# Nanobody substitutions against a Vibrionaceae sugar phosphotransferase

The target is protein-N(Pi)-phosphohistidine--sugar phosphotransferase from Vibrionaceae, or possibly one domain of it.

Target sequence: MSNTQEMNEDFEKIIISIVSYSGEAKGYAYEALSLSEEGKFDEVDAMMEQCNVSVRKAHAVQTDLIRQEICGEKIVVSMIMVHAQDHLMTTLSERELIRKMIEQNRRLHRLEQALLNK

Starting nanobody, numbered sequentially: QVQLVETGGGLVQPGGSLRLSCTASGFKLRHFLMNWVRQAPGKGLEWLSSILQDGSYKLYADSVKGRFTISRDNAKNTLYLQMNSLQPDDTAVYFCAKGALVGKVEDLDYWGQGTQVTVSS

Predicted starting complex, target first:
Amino acid sequence: MSNTQEMNEDFEKIIISIVSYSGEAKGYAYEALSLSEEGKFDEVDAMMEQCNVSVRKAHAVQTDLIRQEICGEKIVVSMIMVHAQDHLMTTLSERELIRKMIEQNRRLHRLEQALLNK
Amino acid sequence: QVQLVETGGGLVQPGGSLRLSCTASGFKLRHFLMNWVRQAPGKGLEWLSSILQDGSYKLYADSVKGRFTISRDNAKNTLYLQMNSLQPDDTAVYFCAKGALVGKVEDLDYWGQGTQVTVSS
Repeated sequence: MSNTQEMNEDFEKIIISIVSYSGEAKGYAYEALSLSEEGKFDEVDAMMEQCNVSVRKAHAVQTDLIRQEICGEKIVVSMIMVHAQDHLMTTLSERELIRKMIEQNRRLHRLEQALLNK
Repeated sequence: QVQLVETGGGLVQPGGSLRLSCTASGFKLRHFLMNWVRQAPGKGLEWLSSILQDGSYKLYADSVKGRFTISRDNAKNTLYLQMNSLQPDDTAVYFCAKGALVGKVEDLDYWGQGTQVTVSS
């Protein structure tokens, strides 16, 4: 009973860390998109790298969970764990779509600059 | 320039209440899980509480559960800690910190100077 409760509290912290890192990554990606809409492309690449760092941290936490299960820790799949996985997967998908949108904004910016120089 | 500024500390009698504030500048608080930690005289850092980016999930250390309440106002870029039923053992410098909760207070970023809370009769 007490071991199960302690594991649930530590497990909860791990799950929340996955959600938190995924949220950070998503925030950085949308900020980069906003910068690209404003034409601030010098800042876009740095922001997307911070997104990638946060994604890697979320994956590292997930990998630690898998390692614990292999080492005999009992891990209960919960709706909170499913929710954390959904956050990570949507972040990965949105990051890739945002990369494409940023490239479209670069093309639009080049066209605008060409028209203004005429 | 990124900054975290803690305010709201002071001297309070046992059983009293205080509300701490932490205002961020130079970054958008809404993107990050935020934390409160404290350091009592001569002791290491103690994690107290965390709150998810949208405020939908809150975590507390057993030592403060039921007495402390974390909250955030992302529009004001501000984090809060409501502290009730304060005891002398709560005497410490209180810090807010940016970063995901993984049980490692030394991995947190963008610390301010902290705010002193003293609980004394």

All structures and effects on binding described here are computed predictions, not laboratory measurements.

## CDR1 and CDR2 along the target helix

The first candidate, F32I/L59F, is predicted to be deleterious relative to the starting design. Originally, Phe32 in CDR1 rests on target Glu24 and Tyr28, and Leu59 in CDR2 on target Glu12 and Ile16. The altered nanobody cannot be placed reliably, so no new contacts are available to explain the result.

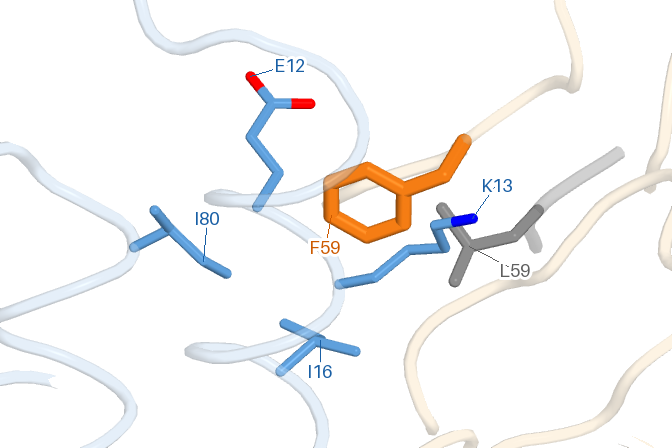
L59F near target Glu12, Lys13 and Ile16, with the old side chain gray, the new one orange and target residues blue. In every panel, a dashed line is a polar contact in that particular model; the discussion ignores those that don't recur across predictions.

H31Y/Q53N/L101V has a neutral predicted effect, and the starting design remains the running best. Tyr31 keeps histidine's contact with target Gly27 and adds a backbone-to-backbone hydrogen bond with Glu24, but the shorter Asn53 loses glutamine's bond to the target Ser20 backbone. In CDR3, residue 101 shifts from target Lys13 to Tyr21, while binder Val102 picks up Lys13. Gains and losses may cancel.

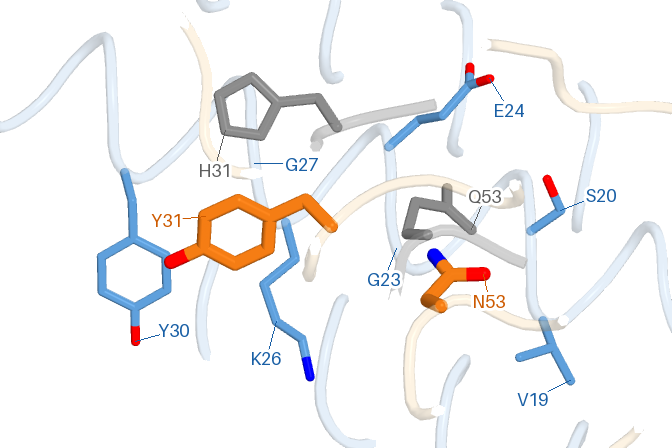
H31Y and Q53N beside target Ser20, Gly23, Glu24 and Gly27.

For H31L/F32K/Y57S/L59N, the predicted effect is strongly negative. No trustworthy complex emerges, so we can only consider what is removed: the CDR1 rings lying on target Glu24, Gly27 and Tyr28, the CDR2 side chains covering target Ile16, and Tyr57's hydrogen bond to target Glu12. Small polar residues are plausibly poor partners for an isoleucine.

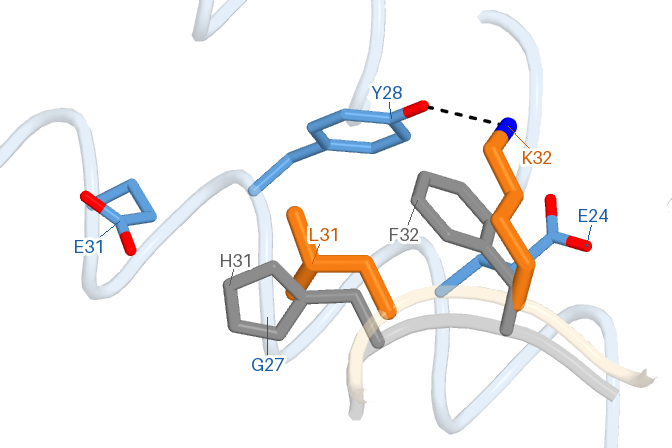
H31L and F32K facing target Glu24, Gly27, Tyr28 and Glu31.

## Around target Ser20 and Tyr21

H31Y/L33H/K98I/A100S is predicted to be deleterious. Tyr31 adds contact with target Glu31, His33 takes leucine's place on target Ser20, and residue 98 stays marginal. In CDR3, Ser100 keeps alanine's contact with target Tyr21 and hydrogen-bonds to Ser20 and Glu24. These gains do not explain the decline, although burying polar groups can cost more than their hydrogen bonds repay.

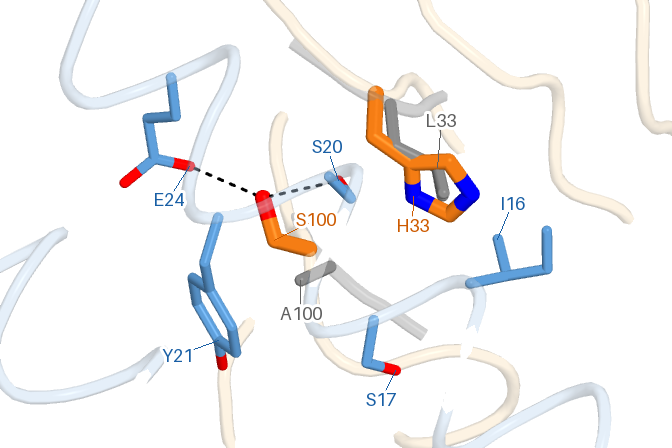
A100S and L33H around target Ser20, Tyr21 and Glu24.

The predicted effect of H31T/F32N/Y57H/L101Q is negative. Thr31 still meets target Gly27, and Gln101 trades target Lys13 for a hydrogen bond to Tyr21. However, Asn32 only grazes target Glu24 and leaves Tyr28, while His57 keeps target Ile16 but loses Glu12. Giving up the reach of the larger aromatic side chains probably outweighs the new bond.

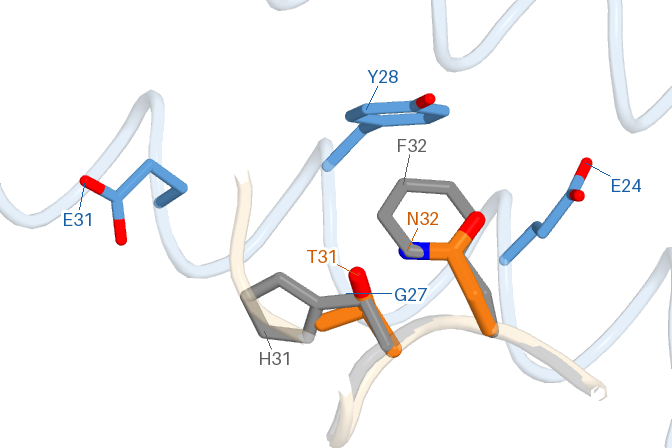
H31T and F32N alongside target Glu24, Gly27 and Tyr28.

L59I/K98S/V102Y comes out neutral in the prediction. Where valine touched target Tyr21, Tyr102 reaches target Ile14, Val61 and Asp64, with a hydrogen bond to Asp64 and a backbone hydrogen bond to Ser17. Meanwhile, Ile59 loses target Ile16, Phe32 loses target Tyr28, and Ser98 makes no lasting contact. Better CDR3 packing may be offset in the other loops.

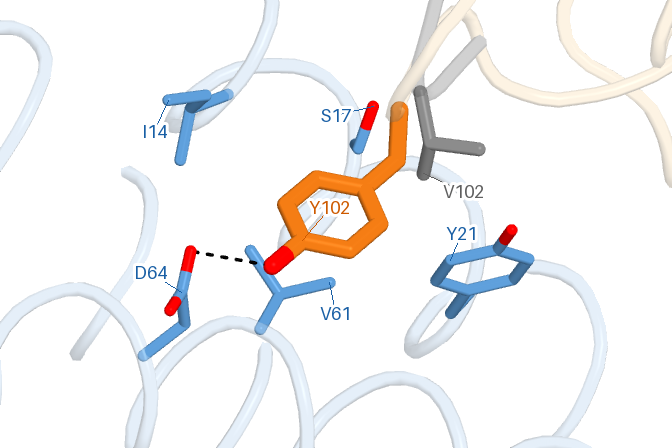
V102Y among target Ile14, Ser17, Tyr21, Val61 and Asp64.

L33M/V102A is predicted to be beneficial and becomes the running best. Flexible Met33 in CDR1 lies against target Ser20 as leucine did, and Ala102 touches target Lys13 instead of Tyr21. A small side chain might let CDR3 settle more easily, but the contacts offer no clear explanation, and neither substitution is tested alone.

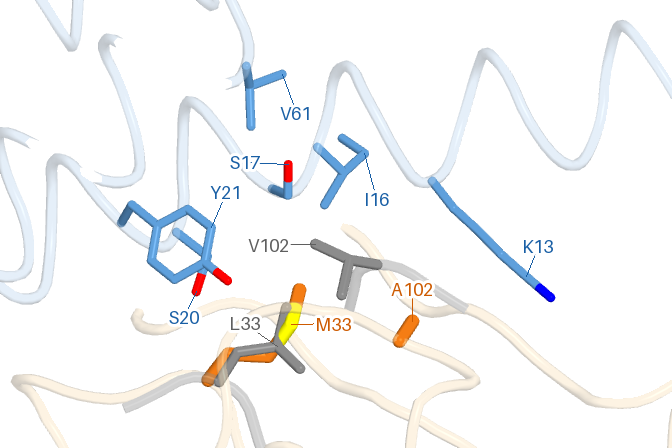
L33M and V102A with target Lys13, Ser20 and Tyr21.

## From target Ile16 to Glu31

On this new background, L52Q/L59F has a negative predicted effect. Leu52 in CDR2 spans target Ile16, Val19 and Ser20, whereas Gln52 retains only Val19. Phe59 moves from target Glu12 to Lys13 and Ile16, and binder Tyr57 loses its hold on Glu12. A polar amide likely suits this nonpolar patch poorly, and the bulkier ring may disturb its neighbour.

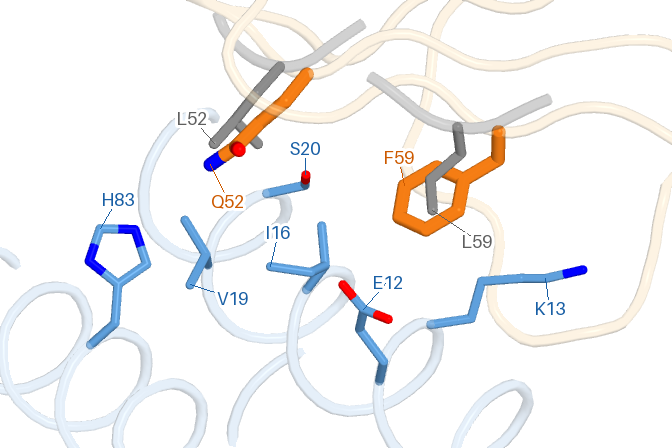
L52Q and L59F near target Glu12, Lys13, Ile16 and Val19.

H31F/F32H/L101F is predicted to be neutral and is not carried forward. Leu101 only brushes the target, while Phe101 lies against its Lys13, Ile14 and Ser17. His32 preserves contact with target Glu24 and Tyr28. Phe31 still covers target Gly27 and Glu31 but cannot make histidine's hydrogen bond to that glutamate, and binder Lys28 stops packing there, perhaps balancing the CDR3 gain.

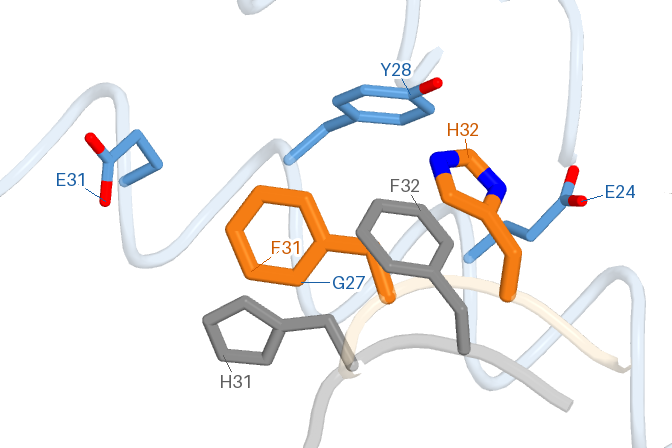
H31F and F32H opposite target Glu24, Gly27, Tyr28 and Glu31.

With R30K/Q53L, the predicted effect is negative. Residue 30 in CDR1 goes from slight contact to none that persists. Leu53 touches target Val19 but has no amide to bond with the Ser20 backbone, and target Glu31 loses its polar links to binder Lys28 and His31. The earlier Asn53 also gave up the Ser20 bond, in a neutral candidate, so that loss may be only part of the cause.

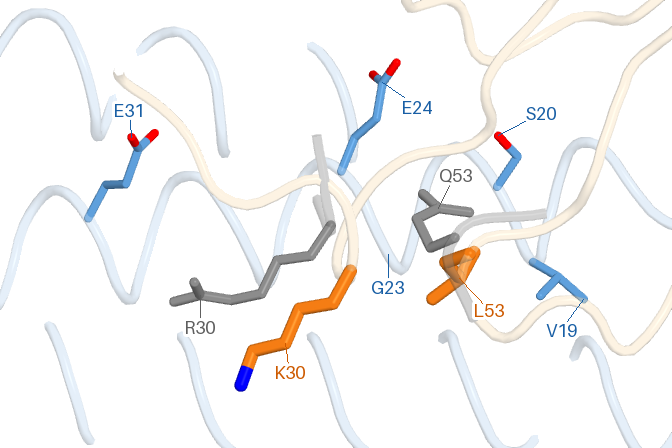
Q53L and R30K with target Val19, Ser20 and Glu31.

## CDR1 and CDR3 on either side of the site

H31F/L101F/L108F is predicted to be beneficial, making it the running best. Phe31 again covers target Gly27 and Glu31 without histidine's hydrogen bond, and Phe101 replaces leucine's glancing contacts with packing against target Lys13, Ile14 and Ser17. A broad ring suits isoleucine and the hydrocarbon stem of lysine. This candidate differs from the neutral H31F/F32H/L101F only in having Phe32 and Phe108. Since residue 108 in CDR3 has no stable target contact before or after, the contacts leave that difference unexplained.

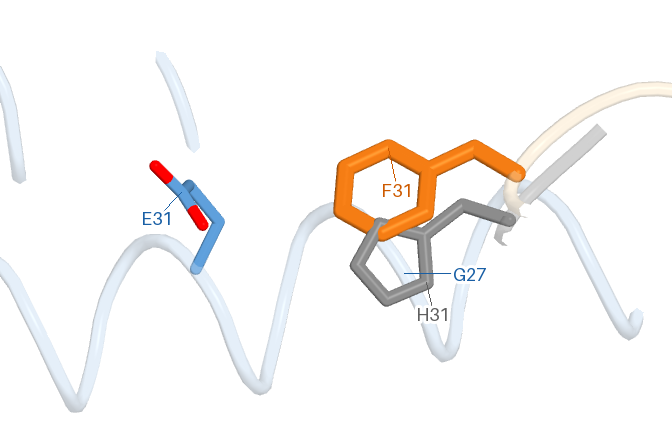
H31F next to target Gly27 and Glu31.

The predicted effect of R30S/F31H/F101G is strongly negative. Residue 30 stays off the target, and His31 regains its bond to target Glu31. Gly101, lacking a side chain, gives up the target's Lys13, Ile14 and Ser17 patch and may loosen CDR3. Salt bridges from binder Lys28 to target Glu31 and from binder Lys65 to target Glu9 also disappear.

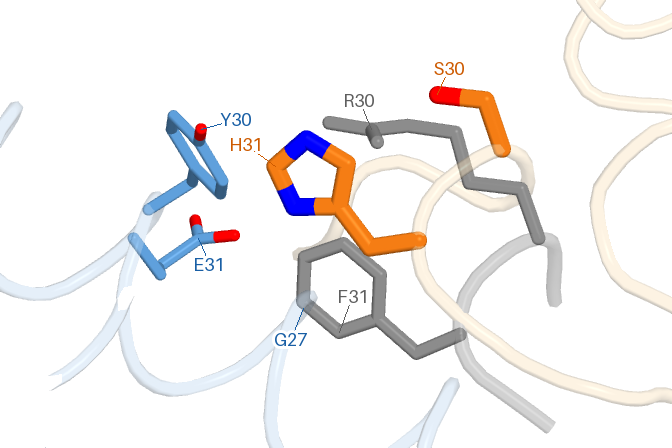
F31H and R30S near target Gly27, Tyr30 and Glu31.

R30S/F32H/M33L/D107Q has a positive predicted effect and takes over as the running best. His32 loses phenylalanine's contact with target Tyr28 but both touches and hydrogen-bonds to Glu24, a natural role for a polar ring. The restored Leu33 stays on target Ser20. Gln107 in CDR3 edges up to target Tyr21, and removing aspartate's charge may help near an acidic helix. Ser30 remains out of contact, and its presence here suggests that it did not drive the previous decline.

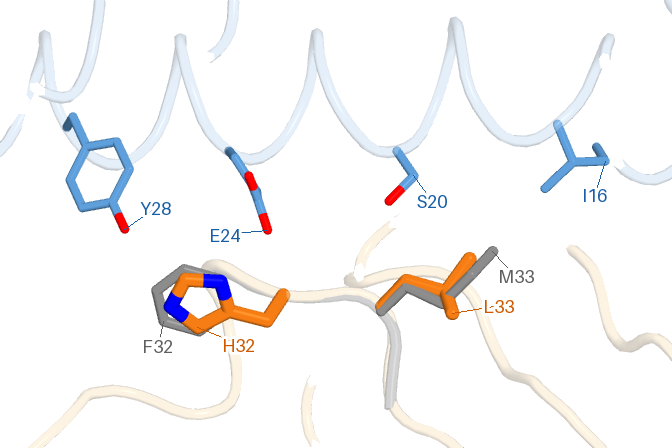
F32H and M33L beside target Ser20, Glu24 and Tyr28.

F31Y/F101L/A102V/Q107E is predicted to be strongly deleterious. In the running best, Phe31 also reaches target Tyr28, and Phe101 target Val61. Tyr31 exchanges that Tyr28 contact for a hydrogen bond to target Glu31, and Leu101 leaves the whole phenylalanine patch for target Tyr21. Glu107 restores a negative charge with no steady partner. Val102's new contacts with target Lys13, Ile16 and Ser17 apparently cannot compensate.

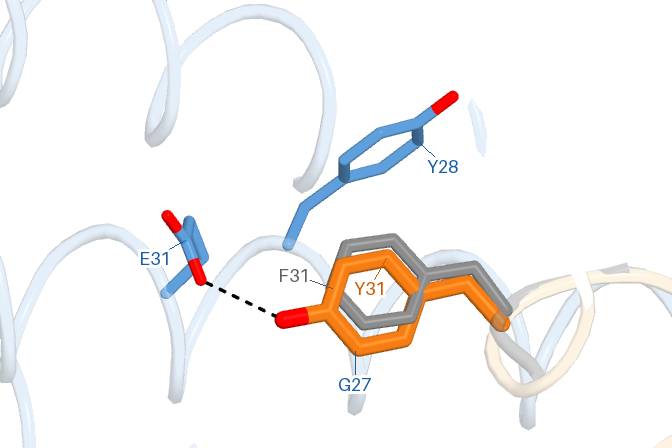
F31Y facing target Gly27, Tyr28 and Glu31.

For S30R/F31H/F101V/A102V, the predicted effect is again strongly negative. Arg30 stays clear of the target, and His31 bonds to target Glu31 but loses Tyr28. Val101 shifts to target Tyr21, leaving Val102 to meet target Lys13. Every candidate that removes both Phe31 and Phe101 suffers heavily, which suggests that their packing matters without separating their contributions.

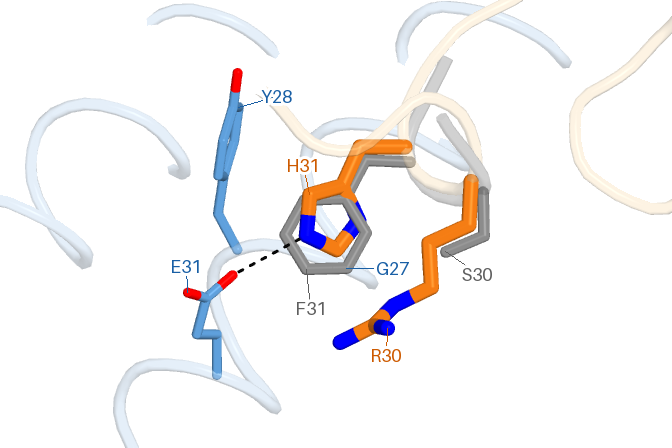
F31H and S30R alongside target Gly27, Tyr28 and Glu31.

## The patch at target Ile16 and Val19

L52N/G103N is predicted to be strongly deleterious. Like glutamine earlier, Asn52 keeps target Val19 but loses Ile16 and Ser20, and binder Tyr57 again lets go of target Glu12. In CDR3, Asn103 presses on target Lys13, which glycine only grazed, while Phe101 loses that contact. Either a polar residue at 52 or crowding at 103 could be responsible.

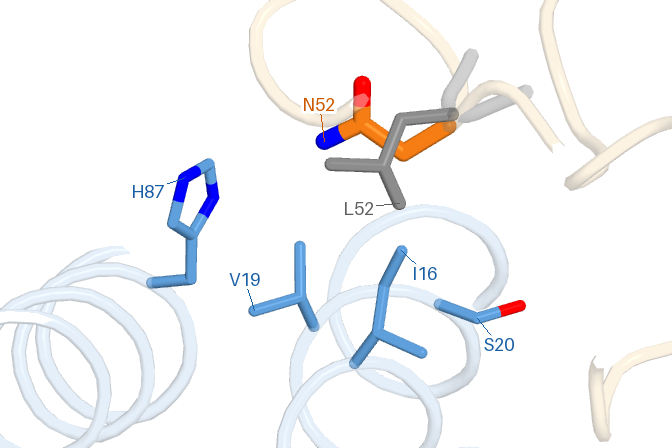
L52N among target Ile16, Val19, Ser20 and His87.

## The interface as a whole

The overall best design carries R30S/H31F/F32H/L101F/V102A/D107Q/L108F. Its complex is confidently modelled, and the predicted effect relative to the start is strongly positive.

Final sequence: QVQLVETGGGLVQPGGSLRLSCTASGFKLSFHLMNWVRQAPGKGLEWLSSILQDGSYKLYADSVKGRFTISRDNAKNTLYLQMNSLQPDDTAVYFCAKGAFAGKVEQFDYWGQGTQVTVSS

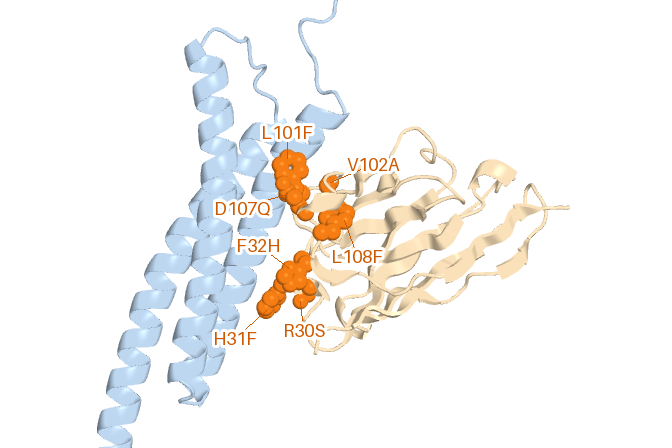
The whole final complex, with the target pale blue, the binder pale orange and side chains that differ from the start as orange spheres.

The predictions favor a binder that covers the target helix with rings and nonpolar side chains, though joint substitutions make each position's role an inference. Phenylalanine is preferred at 101, against target Lys13, Ile14, Ser17 and Val61, together with phenylalanine at 31, over target Gly27, Tyr28 and Glu31. In CDR2, Leu52, Tyr57 and Leu59 surround target Ile16. Leucine or methionine at 33 fits against target Ser20, and alanine suffices at 102.

The favored polar links join binder Tyr57 to target Glu12, Gln53 to the target Ser20 backbone, His32 to target Glu24, and Lys28 to target Glu31. The predictions argue against polar amides at 52, phenylalanine at 59, smaller replacements for Tyr57 or Phe101, and losing the ring at 32. Throughout, an extra hydrogen bond is an unreliable replacement for broad packing.